The target is a DUF2584 family protein from Bacillota, or possibly one domain of it. Its binding site combines a polar stretch of helix, several strands and a patch of hydrophobic side chains.

Target sequence: MGMIIEFNWFMVVANENKILEEQENLFYTIKSEKRIYPIGFQIPLIVKEQGCIGMIKVLKTVINEKETRIYFNKTESFDMKSAVATHYYERYLDFKKREKEINP

Starting binder, a nanobody: DVQLVESGGGLVQAGGSLGLSCAASGTITRNRFYGWYRQAPGKQREMVATSNVMGTRTYADSAKGRFTISRDNAKNTVYLQMNSLKPEDTAVYYCNYAVYYEDGGVDDYWGQGTQVTVSS

Here is the predicted structure of the unmutated complex.
Amino acid sequence: MGMIIEFNWFMVVANENKILEEQENLFYTIKSEKRIYPIGFQIPLIVKEQGCIGMIKVLKTVINEKETRIYFNKTESFDMKSAVATHYYERYLDFKKREKEINP
Amino acid sequence: DVQLVESGGGLVQAGGSLGLSCAASGTITRNRFYGWYRQAPGKQREMVATSNVMGTRTYADSAKGRFTISRDNAKNTVYLQMNSLKPEDTAVYYCNYAVYYEDGGVDDYWGQGTQVTVSS
Repeated sequence: MGMIIEFNWFMVVANENKILEEQENLFYTIKSEKRIYPIGFQIPLIVKEQGCIGMIKVLKTVINEKETRIYFNKTESFDMKSAVATHYYERYLDFKKREKEINP
Repeated sequence: DVQLVESGGGLVQAGGSLGLSCAASGTITRNRFYGWYRQAPGKQREMVATSNVMGTRTYADSAKGRFTISRDNAKNTVYLQMNSLKPEDTAVYYCNYAVYYEDGGVDDYWGQGTQVTVSS
């Protein structure tokens, strides 16, 4: 039986200052523990309790025992109050609710 | 160390426009935020507009549609274009430059402020 690998389909940061730039248009953030992101796919960038600020494409991750460093390009920027940003933020909140329902 | 030089303030009639600029010099890093804040007499300082490390812009509701933040990373300069000015925009405007680090540390730098006065 193949194992299901659960991908993080949202890049979620506590605040915008968790996003750093390694070089021009190459950004990264650091997450605790081992985390897996879909490489090469566009995913929403979520700022907790604020909204979606855009889309990113994850390029690579560097994983060790304590942390995951995720490198990405910015692909789109959103105004957090726009319809598209609101849509992605609502998708994120819905995903969180369903995650809790599955793992009670 | 970082120094900020603000310019562009002054007196303008309601409905007019002003452009503010803020040049940062000294030890400048790639991981930087720029912001414009303002403080009217008797009020707390409030955010007007910010530009994060990715260039994503955020505006206060009072500024949306009238003000535009922009930045020139090569000149280490941030701008605030203010249009359709109202007397309630009268305030001292402050430039903010912030540097963020992997460990969550923050170095904050502020300009001395530039007065914007909008007459009716």

Residues are numbered sequentially along each chain, not by an antibody scheme. At the start, the binder's CDR1 loop lies along the target's E16 to Q23, CDR2 reaches I19, F27, L45 and K74, and CDR3 meets N17, L20, Y28, I30 and R69. All swaps are in the binder, and each mutant is made from and compared with the best design so far. The structures and effects described here are a model's predictions, plausible but untested by experiment.

## Mutant 1

Does M54Y/T56I strengthen or weaken the predicted complex? It weakens it greatly, and no reliable pose emerges. In CDR2, M54 lies against the target's I19, F27, L45 and K74, while T56 only grazes I53 and S77. Tyrosine's polar hydroxyl may suit this greasy pocket poorly, though the swaps cannot be judged separately.

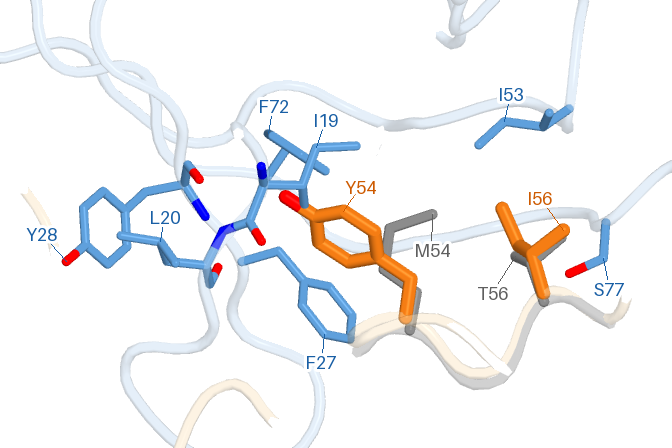
M54Y/T56I overlaid on the earlier pose near the target's I19, F27 and I53, with old side chains gray, new ones orange and target residues blue. Each close-up shows one of several predicted models, with close polar atoms joined by dashes; some don't hold up in repeat predictions, and the text doesn't count them.

## Mutant 2

Weaker or stronger in the model: the binder with M54G/E102M? Much weaker, with no dependable pose. Glycine removes the side chain from the pocket. In CDR3, methionine cannot reproduce E102's hydrogen bond to the target's Y28 or its salt bridge with R69. Either loss could be costly.

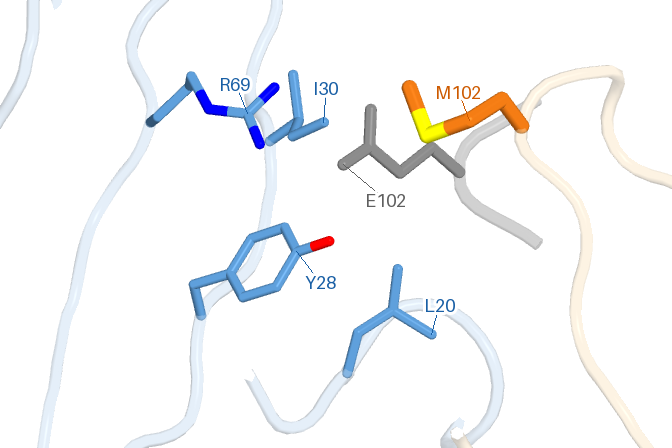
E102M overlaid on the earlier pose, beside the target's L20, Y28, I30 and R69.

## Mutant 3

Is the V53P/M54L mutant expected to keep, gain or lose binding? It is likely to lose a great deal, and its placement is uncertain. The binder's V53 rests on the target's I19. Proline may distort CDR2 there, and leucine, though hydrophobic, branches where methionine is slender and may not reach as far.

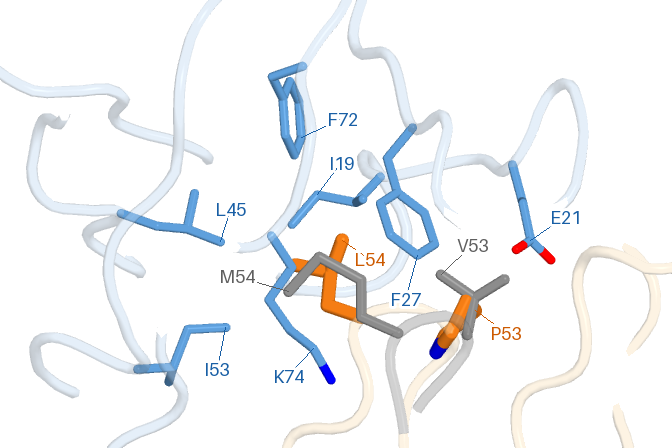
V53P/M54L overlaid on the earlier pose, near the target's I19, F27, L45 and K74.

## Mutant 4

Does M54I/Y101N strengthen or weaken the modelled complex? It weakens it sharply, leaving no trustworthy pose. Isoleucine branches next to the backbone and may fit the pocket badly. Y101 in CDR3 only brushes the target's L20, but its ring could matter to the loop's shape.

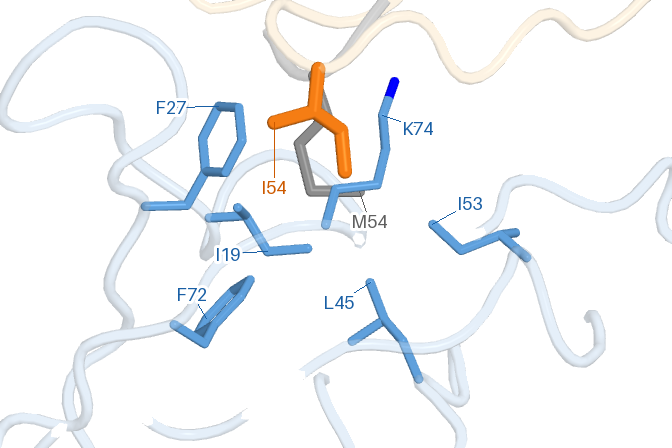
M54I overlaid on the earlier pose, among the target's I19, F27, L45 and F72.

## Mutant 5

Weaker or stronger, as predicted: the binder with M54T/Y100T? Far weaker, again without a settled pose. Threonine is short and polar, an unlikely substitute for methionine against the target's F27 and L45. The other swap removes a CDR3 ring that rests on the target's N17.

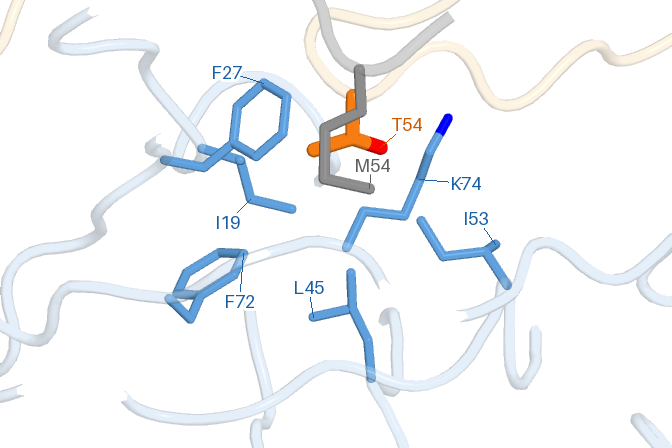
M54T overlaid on the earlier pose, near the target's I19, F27, L45 and K74.

## Mutant 6

Should M54F/D108N keep, gain or lose predicted binding? It is likely to lose some. F54 retains the target's F27, L45 and K74, gives up I19, and adds I53, I56, F72 and a backbone hydrogen bond to S77. Binder position 108 makes no lasting contact with either side chain. The contacts do not readily explain the decline, and the starting design remains the best so far.

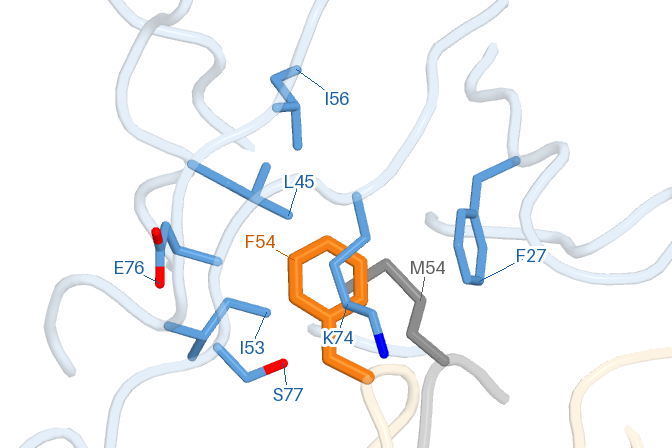
M54F among the target's F27, L45, I53, I56 and K74.

## Mutant 7

Does N31S/F33K strengthen or weaken the computed complex? It strengthens it. In CDR1, S31 does what asparagine did, touching the target's L20 and hydrogen bonding to the backbone of E21. F33 lay against the target's E16 and N17, whereas K33 forms a salt bridge with E16, plausibly a better use of an acidic neighbour. The binder's V53 also gains L20 and F27, and its V106 gains N17. Both swaps are carried forward.

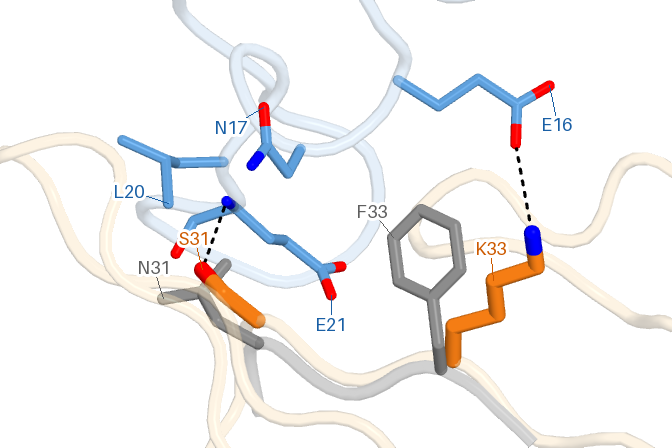
N31S/F33K beside the target's E16, N17, L20 and E21.

## Mutant 8

Weaker or stronger in the prediction: the binder with T56Q/Y100S? Weaker. Where T56 made only glancing contact, Q56 hydrogen bonds to the target's S77 and lies against F78 and D79. S100 hydrogen bonds to N17 but lacks tyrosine's contact with E16. The pose shifts, breaking the binder's K33 salt bridge and pulling its R30 off the target's E21 and Q23. These losses seem to outweigh the new bonds.

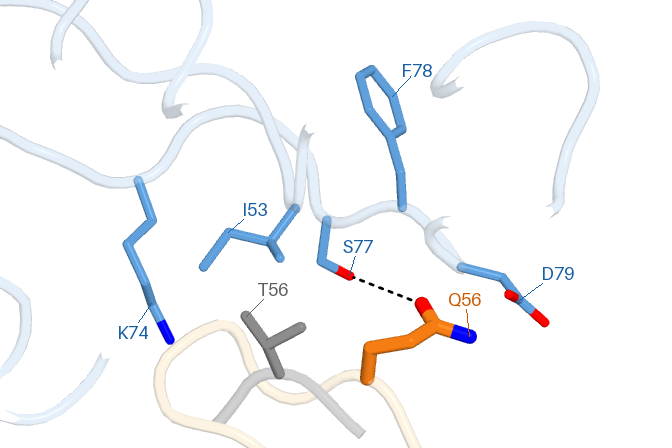
T56Q near the target's S77, F78 and D79.

## Mutant 9

Is Y59G/Y100V expected to keep, gain or lose binding? It is likely to gain. Position 59 in CDR2 has no steady contact before or after. V100 keeps the target's N17 and leaves E16, while the binder's K33 adds a hydrogen bond to N17 and its V53 reaches E21. A compact hydrophobic side chain may give the lysine room, although an indirect effect of glycine is possible. This pair joins the best design so far.

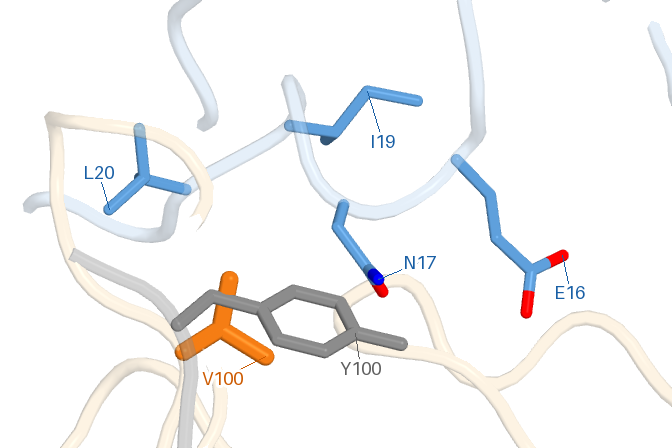
Y100V near the target's E16, N17, I19 and L20.

## Mutant 10

Does T56A/Y101L strengthen or weaken the predicted complex? It weakens it greatly. A56 settles against the target's S77 and F78, which threonine only skimmed. L101 still brushes L20 but loses tyrosine's faint contact with N17. Such small contact changes do not explain so large a drop.

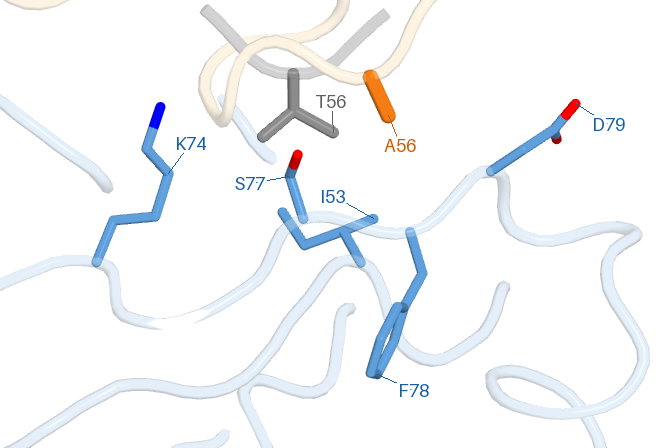
T56A near the target's I53, S77 and F78.

## Mutant 11

Weaker or stronger in the model: the binder with M54F/V106T? Stronger. F54 keeps methionine's contacts with the target's I19, F27, L45, F72 and K74, including the backbone hydrogen bond to K74, and adds I53 and I56. The binder's T56 now rests on I53, although V53 leaves E21 and T106 touches N17 less than valine did.

The ring probably fills the pocket more completely. Yet M54F also appears in mutant 6, where it misses I19, so any benefit seems to depend on the accompanying residues. Both swaps are retained.

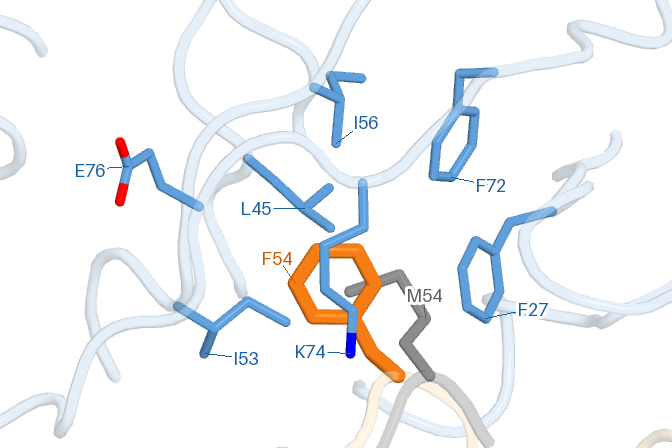
M54F among the target's F27, L45, I53, I56 and F72.

## Mutant 12

Should R30Y/S31T keep, gain or lose modelled binding? It is likely to lose some. In CDR1, Y30 preserves arginine's contacts with the target's E21, E22 and Q23 and adds E24, while T31 matches serine's contacts. However, the framework salt bridge from binder D61 to target K81 disappears. Removing a positive charge beside this acidic stretch may also hurt.

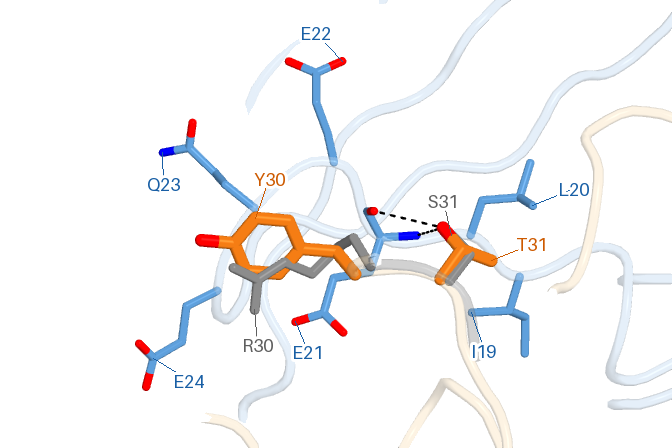
R30Y/S31T along the target's L20 to E24.

## Mutant 13

Does K33R/Y101S strengthen or weaken the computed complex? It weakens it severely. R33 touches the target's E16 but makes neither lysine's salt bridge nor its hydrogen bond to N17, and S101 has no steady contact. The pose shifts: the binder's R30 leaves E21 to Q23, while its R32 pairs with E21 and its N52 bonds to S77 and F78. Keeping the charge does not preserve the geometry here, though either swap could cause the movement.

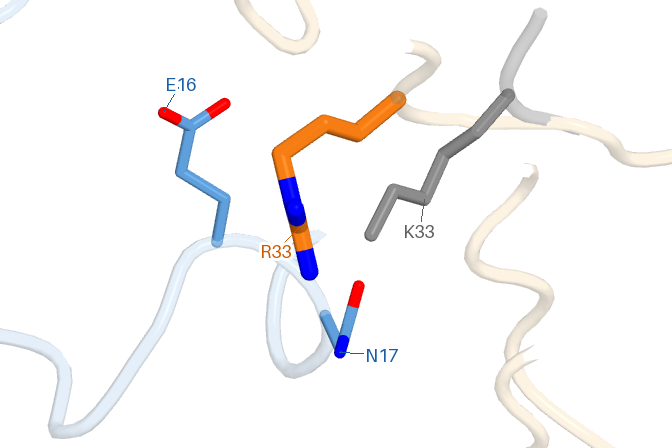
K33R beside the target's E16 and N17.

## Mutant 14

Weaker or stronger, as predicted: the binder with N52I/E102V? Much weaker. In CDR2, I52 still touches the target's E16 but cannot supply asparagine's hydrogen bond. V102 keeps only L20, giving up Y28, I30 and the R69 salt bridge. The binder's R57 also replaces K33 as the partner of E16. Hydrophobic side chains seem poor substitutes where the target offers polar partners.

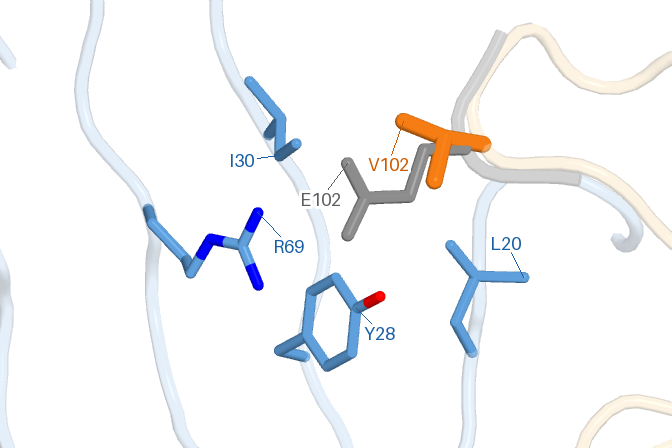
E102V near the target's L20, Y28, I30 and R69.

## Mutant 15

Is F54I/T58A expected to keep, gain or lose binding? It is likely to lose heavily. I54 retains the target's I19, I53 and K74 and touches E16, but misses F27, L45, I56 and F72. A58 gives up only a faint contact with M80, and the binder's R30 comes away from E21 to Q23. An underfilled pocket is the likelier cause, consistent with mutant 4.

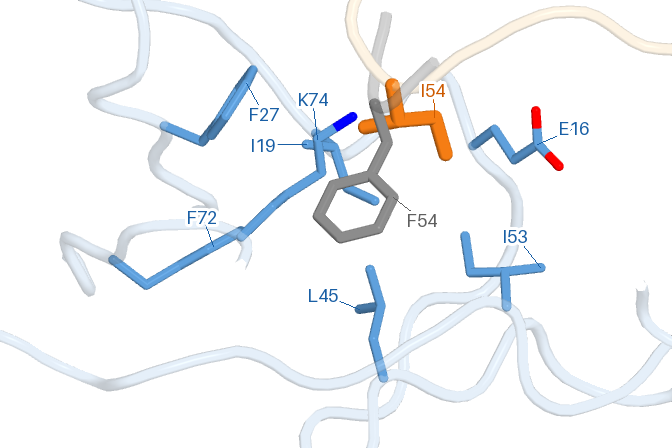
F54I near the target's I19, F27, L45, I53 and F72.

## Mutant 16

Does F54Y/T56W strengthen or weaken the modelled complex? It weakens it greatly. Y54 leaves the pocket for the target's N17 and L20, making a backbone hydrogen bond with E21. W56 takes its place against I19, F27, L45, I53, I56 and K74, and the salt bridge from binder D61 to target K81 is lost. The pocket appears to attract a large ring, but filling it from another position may misalign the binder.

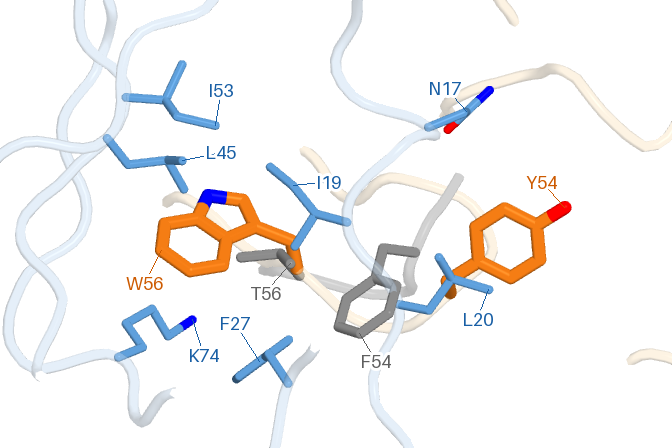
F54Y/T56W near the target's N17, L20, F27 and L45, with the old binder overlaid on the new pose.

## What the target wants

The best design overall is mutant 11, which carries N31S/F33K/M54F/Y59G/Y100V/V106T. It has a confidently modelled interface and is predicted to bind far better than the starting design.

Final sequence: DVQLVESGGGLVQAGGSLGLSCAASGTITRSRKYGWYRQAPGKQREMVATSNVFGTRTGADSAKGRFTISRDNAKNTVYLQMNSLKPEDTAVYYCNYAVVYEDGGTDDYWGQGTQVTVSS

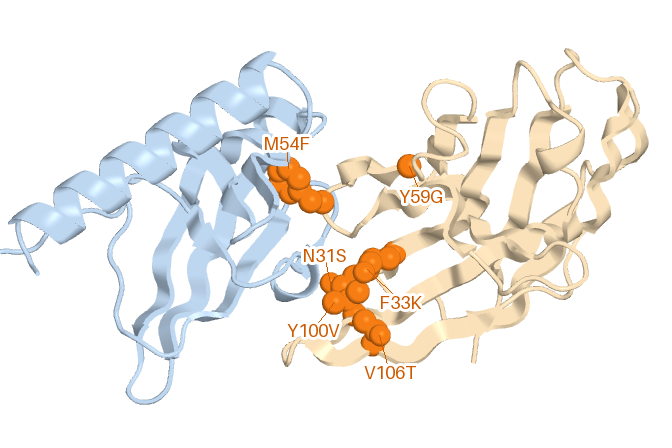
The final complex, with the target pale blue, the binder pale orange and the side chains that differ from the start shown as orange spheres.

The predictions favor a long or aromatic, nonpolar side chain at binder position 54, reaching the target's I19, F27, L45 and F72. Phenylalanine serves in the final setting and methionine earlier, with V53 packing alongside.

Around that pocket, they favor matched polar groups: the binder's K33 and N52 for the target's E16, S31 for the backbone of E21, E102 for Y28 and R69, and D61 for K81. They also favor R30 along the target's acidic stretch and a compact V100 against N17.

The predictions argue against short, branched aliphatic or hydroxyl-bearing side chains at binder position 54, hydrophobic replacements for N52 and E102, and new contacts that displace established ones. Every mutant altering T56 or Y101 also fares worse, so both are best left alone. Because all swaps come in pairs, these preferences for single positions remain inferences.